# Mutating a minibinder against a Sphingomonadales DUF4345 protein

Target, a DUF4345 domain-containing protein from Sphingomonadales: MMEHLLIRTFVGAAGGLLMAVGTGLLFQPHDFYAANDIILADNPSLMSEIRAPAALLMVSATFMMSSVGRIRFLQPALALIAVIYGSYGSARLLSLILDGTPSQSLVQAMVLELAIANLAAIAWLRFRSASSQYSNAGKCKTFKE

Starting minibinder, 67 residues: HPPPESLGEFFLKTFLFFFFKFVGGYYARMFYYYYLAKKNPEIIDELEEKYGDDDPDFIDFLREKAQ

Predicted complex (target, then binder):
């Protein structure tokens, strides 16, 4: 029970954080970019490019938070956390290597995103191992997992 | 529309609203039903019917600790 409570709390927290980021980008893109030392041009194409991914983050966050009460969705939610936070953190790291050091807030975001992604991946593997052990106790399988 | 509050305040309020709505709601439901099961263990059968697929560990906890 304790391990599942920690995972549920983590999934909810990661979802809540992602919702806050997505909402900020969707509704306050100028302020969000200004906090990272970026002045956005008044350009409809630029706004469209910023708001579209923000909506994707909000949808993903909704799934993460909705999975808090449902054990069968926790492992998919952990996988989603690892993918989203991992891809963001890895892309920021690549940009740091290719383009140089960004603002301090973006470096902190990169570190946090990679940390969350690694914790999510570890939790996902613990879920898979527990499920496999339980399943082996009950059934003979013809397909590999 | 510029917000009436700073970006940090907006971010914190949004995070706390969603975190407490989903995670806080989960814990509140858990503690409420634990208290209720202590007083009336028969409700555990109803809770298992409602939540057994979604939270089997909680049902096991109730049957072990609240009875």
């Amino acid at each position: 029970m304790m391990e599942h409570l920690l995972i549920r709390t983590f999934v909810g927290a990661a979802g809540g954080l992602l919702m806050a980021v997505g909402t900020g980008l969707l509704f306050q893109p100028h302020d969000f970019y200004a906090a990272n030392d970026i002045i956005l041009a008044d350009n409809p194409s630029l706004m469209s490019e910023i708001r579209a991914p923000a909506a994707l983050l909000m949808v993903s966050a909704t799934f993460m938070m909705s999975s808090v009460g449902r054990i069968r969705f926790l492992q998919p939610a952990l996988a989603l956390i690892a993918v989203i936070y991992g891809s963001y953190g890895s892309a920021r790291l690549l940009s740091l290597i290719l383009d140089g050091t960004p603002s301090q807030s973006l470096v902190q975001a990169m570190v946090l995103e990679l940390a969350i992604a690694n914790l999510a991946a570890i939790a996902w593997l613990r879920f898979r191992s527990a499920s496999s052990q339980y399943s082996n106790a009950g059934k003979c399988k013809t397909f590999k997992e | 529309h510029p917000p009436p509050e700073s970006l940090g305040e907006f971010f914190l309020k949004t995070f706390l609203f969603f975190f407490f709505k989903f995670v806080g709601g989960y814990y509140a439901r858990m503690f409420y039903y634990y208290y209720l099961a202590k007083k009336n263990p028969e409700i555990i059968d109803e809770l298992e019917e409602k939540y057994g697929d979604d939270d089997p560990d909680f049902i096991d906890f109730l049957r072990e600790k609240a009875q």

The site was a mostly helical surface where the target's small G12, A13, G16 and A20 lay among hydrophobic residues such as L17, M19 and M65. Target Q28 and D31 marked one end, and H4, R8 and the G69–R70 loop the other. Binder helix 1 ran along this face, while the junction of helices 2 and 3 met the R8 end. All structures and binding outcomes here were predicted, not measured.

## The middle of helix 1

The first variant, F18L/F22L, changed two helix 1 residues: F18, which rested against target M19 and M65, and F22, which touched target M65 and S66. The predicted consequence was greatly weakened binding. The variant could not be placed reliably on the target. Leucine is hydrophobic too, but may lack the reach and flat face needed to cover those methionines. Either mutation could have been responsible.

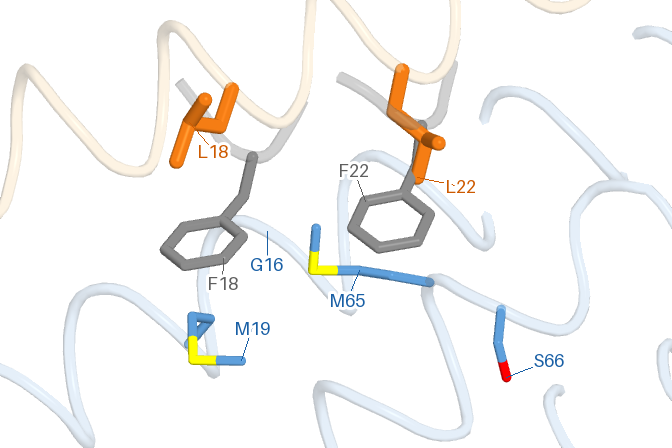
F18L/F22L, with old side chains in gray, new ones in orange, and target G16, M19, M65 and S66 in blue. In every panel, a dashed line is a polar contact in that particular model; the discussion ignores those that don't recur across predictions.

F19I/F58I replaced F19 in helix 1, which lay over target T9 and A13, and F58 in helix 3, which touched target M1. The model suggested that this left affinity far lower than before. No dependable binding mode emerged. Isoleucine branches close to the backbone and may fit poorly where a ring lay flat, though the two positions were not tested separately.

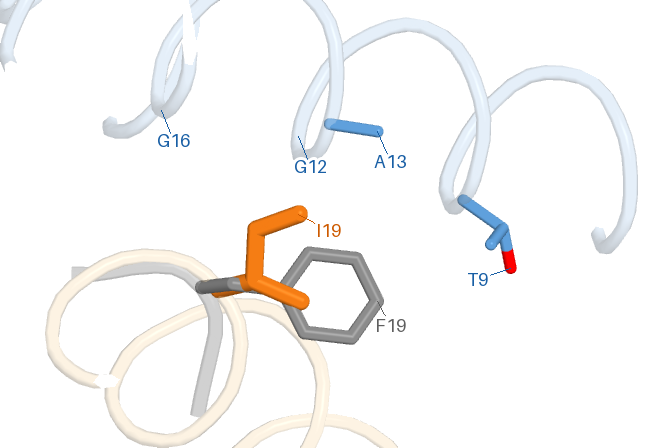
F19I beside target T9, G12, A13 and G16.

V23N/D53W altered V23 in helix 1, seated against target T9 and G12, and D53 in helix 2, which only grazed target I71 and R72. Introduced into this binder, the pair was a large setback for predicted binding. The complex was too uncertain to read contacts from. Burying a polar amide in place of valine could be costly, as could adding a bulky tryptophan at the rim. The starting design remained the current lead.

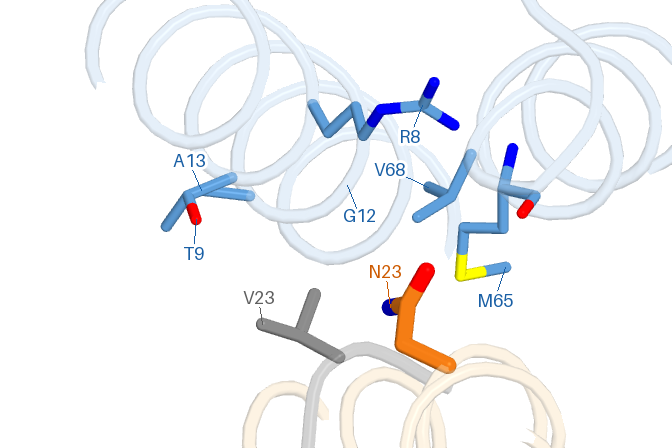
V23N among target R8, T9, G12, A13, M65 and V68.

## Along the contact face of helix 1

L7F changed a leucine near the start of helix 1 that touched target D31 and F32. Its computed consequence was stronger binding. The phenylalanine kept those partners and also reached target G24 and A35, while binder T14 picked up target T23. The larger ring probably filled space that leucine had left open. This variant became the current lead.

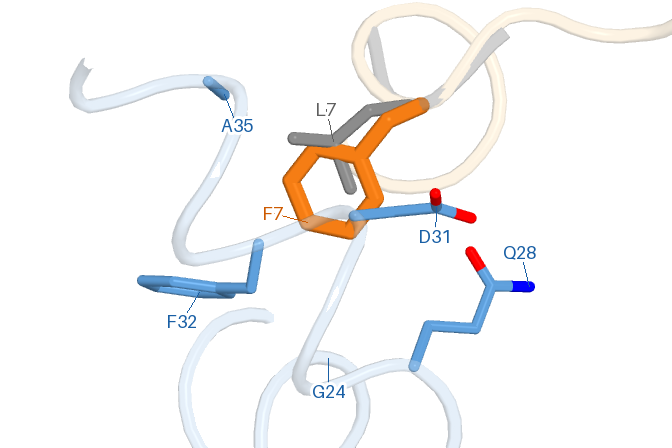
L7F with target G24, Q28, D31, F32 and A35.

F11Y/F19P replaced binder F11, which covered target L17, A20 and V21, along with F19, which covered target T9 and A13. The model put affinity far below that of the current lead and gave no trustworthy pose. Proline lacks the backbone NH that a helix needs for hydrogen bonding, making it a natural suspect, but the tyrosine hydroxyl may also have been unwelcome on a nonpolar patch.

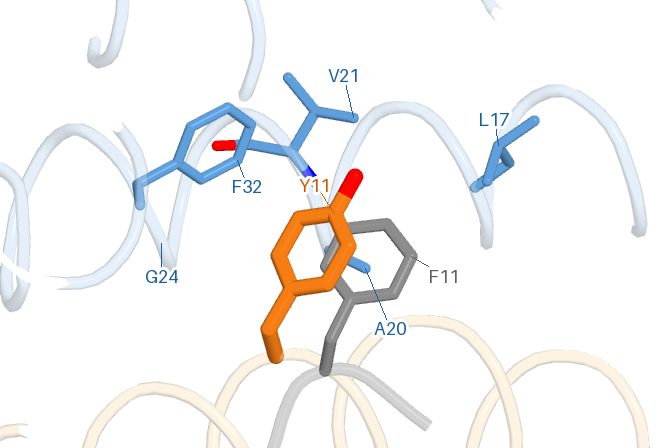
F11Y laid onto the earlier design's pose, with target L17, A20, V21, G24 and F32.

Farther along the helix came F22Y/Y26L. In the current lead, F22 touched target M65, while Y26 nestled among target L5, R8, V68 and G69 and hydrogen-bonded to R8. The pair was a setback for modelled binding. Y22 contacted target M65 and S66, and binder D55 pressed against target R8, but L26 retained only its packing against R8. Losing the tyrosine's reach and hydrogen bond at position 26 seems the likelier cause, although that mutation was not isolated.

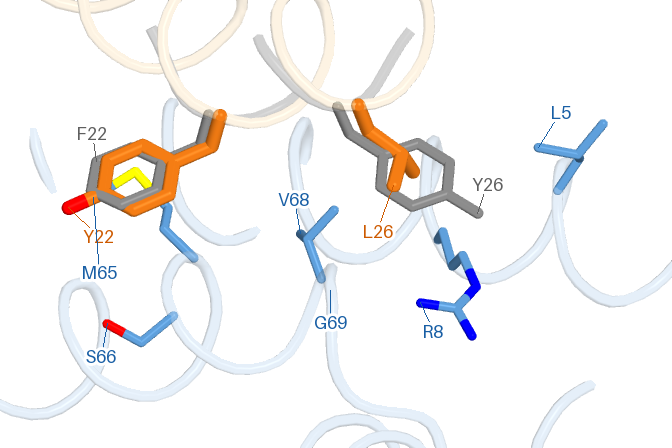
F22Y/Y26L with target L5, R8, M65, S66, V68 and G69.

## The helix 3 edge

D60E lengthened an acidic residue in binder helix 3 that had no consistent contact with the target. The predicted result was essentially preserved binding. Glutamate found no lasting partner either, as might be expected for a conservative change outside the interface. The mutation was not carried forward.

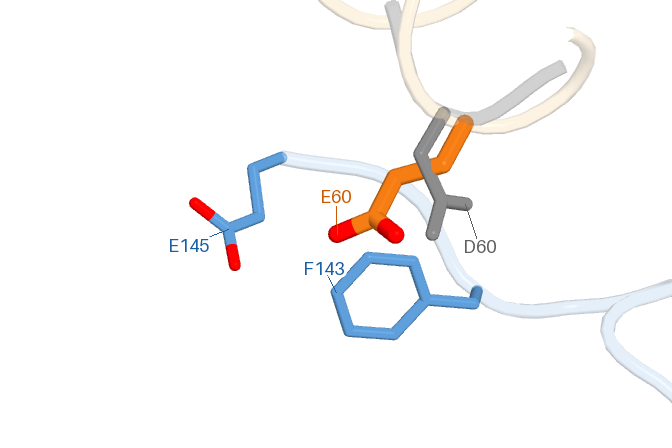
D60E with target F143 and E145.

D57N removed the charge from a helix 3 residue that touched target M1 and H4 and hydrogen-bonded to H4. The model suggested that affinity ended up lower than before. Asparagine kept the H4 interactions but no longer touched M1. Since the two side chains are so similar in shape, the negative charge may matter here, near the target's amino terminus and R8.

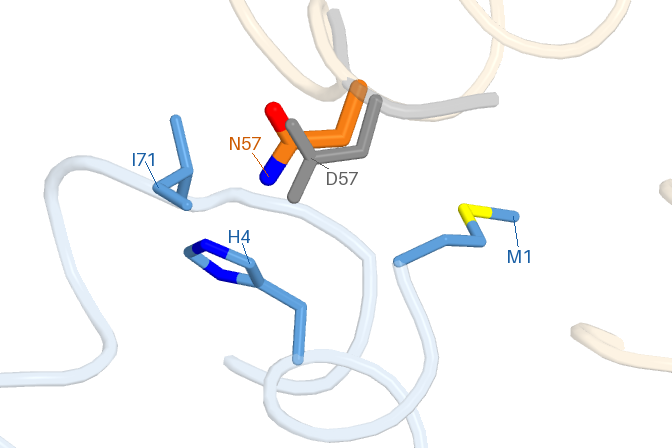
D57N beside target M1, H4 and I71.

## The hydrophobic strip and its surroundings

F11E/D55N changed the ring lying on target L17, A20 and V21, together with a binder loop aspartate that formed a salt bridge with target R8. In this binder, the combination was a predicted setback. E11 left the hydrophobic patch for target F32, and N55 hydrogen-bonded to the backbone of target G69 instead of pairing with R8.

The effects spread: binder D57 traded its hydrogen bond to target H4 for a salt bridge with R8, binder M30 gained target L5 as Y26 lost it, and binder F7 lost target G24. A carboxylate plausibly suits that nonpolar patch poorly, but the rearranged polar network may share the blame.

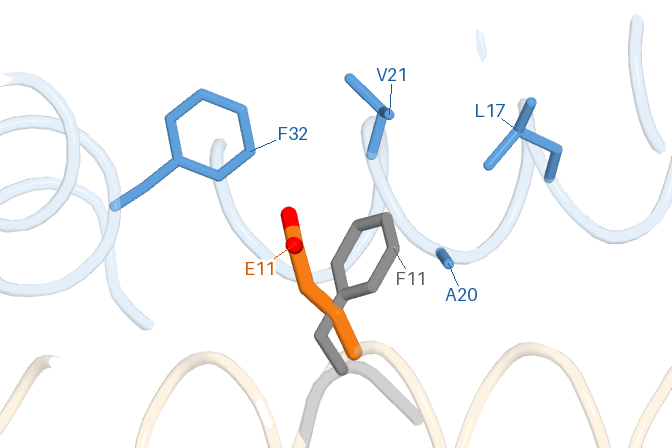
F11E with target L17, A20, V21 and F32.

F15V/E48N replaced F15 in helix 1, which spanned target A13, G16 and L17, and E48 in helix 2, which had no regular target partner. The consequence was weaker predicted binding. Valine reached only L17, N48 stayed out of contact, and binder T14 lost target T23. Alanine and glycine leave a shallow hollow on a helix, and valine was probably too short to fill it.

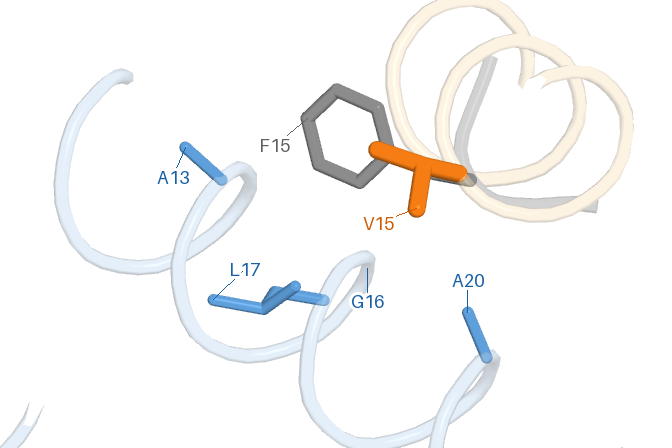
F15V against target A13, G16, L17 and A20.

Y33L/L47I changed positions in binder helices 1 and 2, neither of which engaged the target consistently. The model suggested that affinity was now higher than before. The new residues did not engage it either, so the contacts do not explain the gain, though an effect on the binder's own packing is possible. Both mutations joined L7F in the current lead.

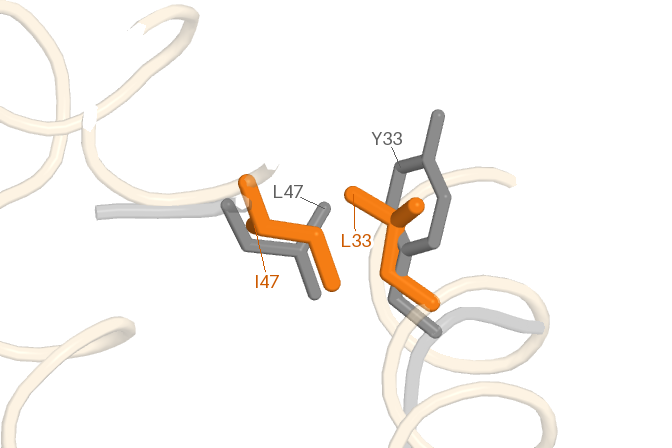
Y33L/L47I, with no target residue near enough to be drawn.

F11W/D54R enlarged the ring over target L17, A20 and V21 and reversed a charge in helix 2. There, D54 touched target R70 and made backbone-mediated hydrogen bonds with target R8 and I71. Together the mutations were a major setback for computed binding. W11 contacted target V21 and F32, giving up L17 and A20, and binder T14 lost target T23. R54 kept the backbone bond to I71 but lost the one to R8 and brought a positive charge close to R70. Repulsion and an ill-fitting ring could both have contributed.

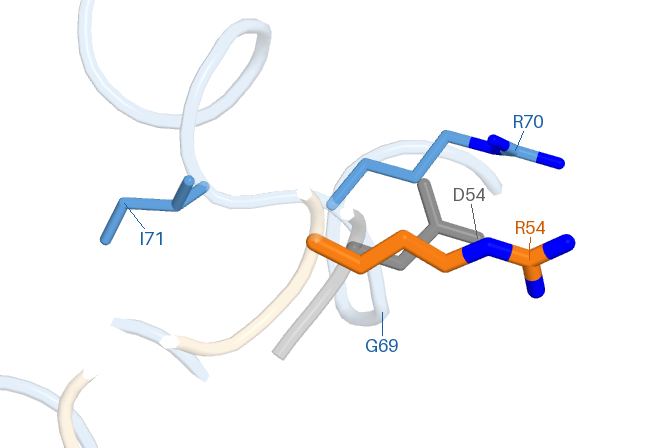
D54R beside target G69, R70 and I71.

F18M/P56M replaced binder F18, against target M19 and M65, and P56 in helix 3, against target I71. Weakened binding was the predicted outcome. M18 still met both methionines, but M56 made no sustained contact. Binder F58 gained target M1, whereas binder T14 and F19 lost target T23 and G12, respectively. Flexible methionines may have held the interface less precisely than the rigid rings they replaced.

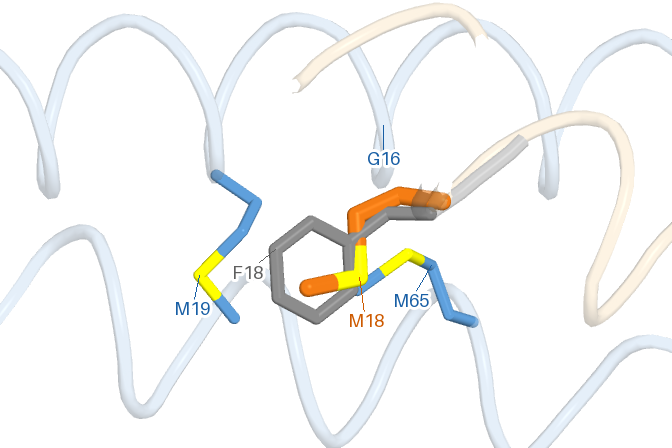
F18M with target G16, M19 and M65.

F15D/V23Y changed binder F15, over target A13, G16 and L17, and V23, against target T9 and G12. According to the model, affinity fell far below that of the current lead. No credible bound arrangement was found. Aspartate would put a charge on a nonpolar surface, and tyrosine might crowd the space that valine occupied, so either could have disrupted the fit.

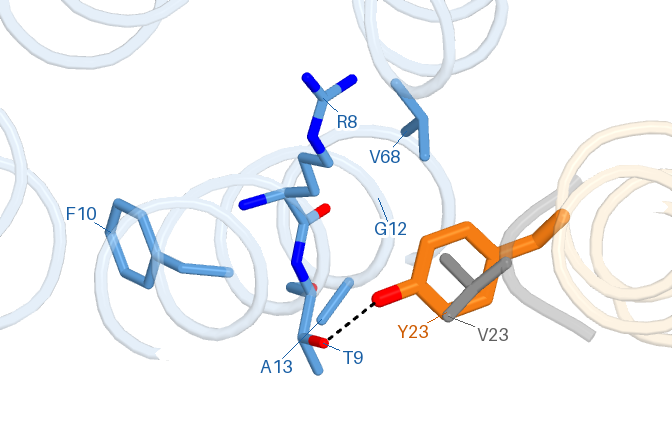
V23Y among target R8, T9, F10, G12, A13 and V68.

## The rim around target Q28 and D31

F10R/F31K replaced two helix 1 phenylalanines: F10, which touched target T23 and Q28, and F31, which had no persistent target contact. Introduced into this binder, the pair was a predicted improvement. R10 lay against target Q28, hydrogen-bonded to it and formed a salt bridge with target D31, while K31 stayed off the interface. Binder M30 gained target L5, and binder F19 lost target G12.

Arginine appears well matched to this polar rim, although swapping a hydrophobic residue for lysine at position 31 may also have helped. Both mutations entered the current lead.

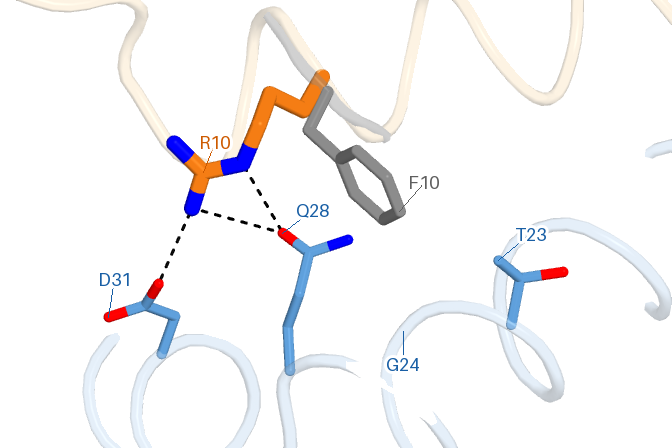
F10R with target T23, G24, Q28 and D31.

F7K replaced the nearby binder ring that contacted target G24, Q28, D31, F32 and A35. The modelled consequence was much weaker binding. Lysine merely brushed target F27 and Q28, and the binder shifted. Its R10 lost the hydrogen bond and salt bridge, its F11 left target L17 and gained T23 and G24, and its T14 met target F27. Despite the acidic D31 close by on the target, position 7 seems to serve as a hydrophobic anchor, with phenylalanine better suited than leucine or lysine.

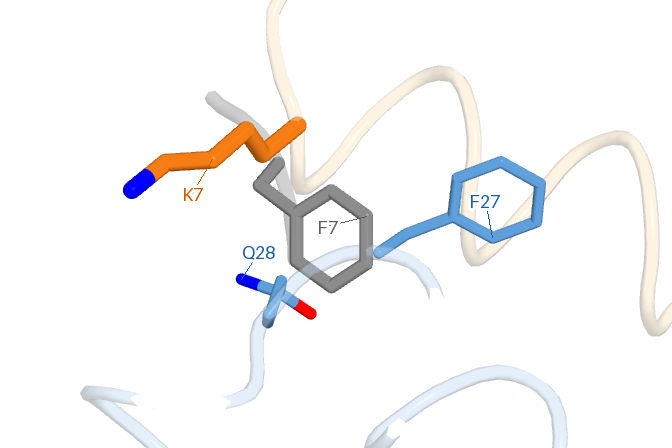
F7K with target F27 and Q28, the old binder laid onto the new pose.

## What this target wants from a binder

The best design overall carried L7F/F10R/F31K/Y33L/L47I. It was predicted to bind far better than the starting design, with a confidently modelled interface.

Final sequence: HPPPESFGERFLKTFLFFFFKFVGGYYARMKYLYYLAKKNPEIIDEIEEKYGDDDPDFIDFLREKAQ

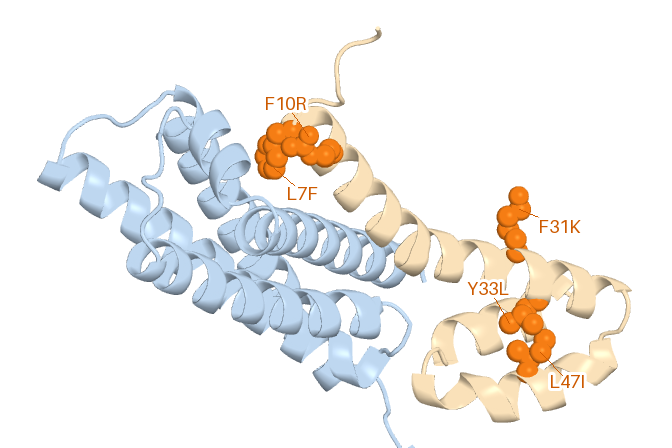
The whole final complex, with the target in pale blue, the binder in pale orange and side chains that differ from the start as orange spheres.

The predictions favored a long binder helix laying aromatic rings over the target's small and hydrophobic residues. Single mutations gave the clearest support for phenylalanine at binder position 7. Paired mutations pointed, less directly, to phenylalanine at 11, 15, 18 and 19, an aromatic ring at 22, a compact hydrophobic residue at 23, and a tyrosine at 26 able to hydrogen-bond to target R8. Binder T14, Y27, M30 and F61 also made contacts but were never varied.

At the ends of that strip, the predictions favored complementary charges: binder R10 facing target Q28 and D31, and binder D54, D55 and D57 facing target H4, R8, R70 and R72, with binder P56 against target I71. They argued against putting charged or polar groups into the hydrophobic strip, shrinking its rings, adding bulk at binder positions 11 or 23, placing proline in the middle of helix 1, or bringing a positive charge up to target R70.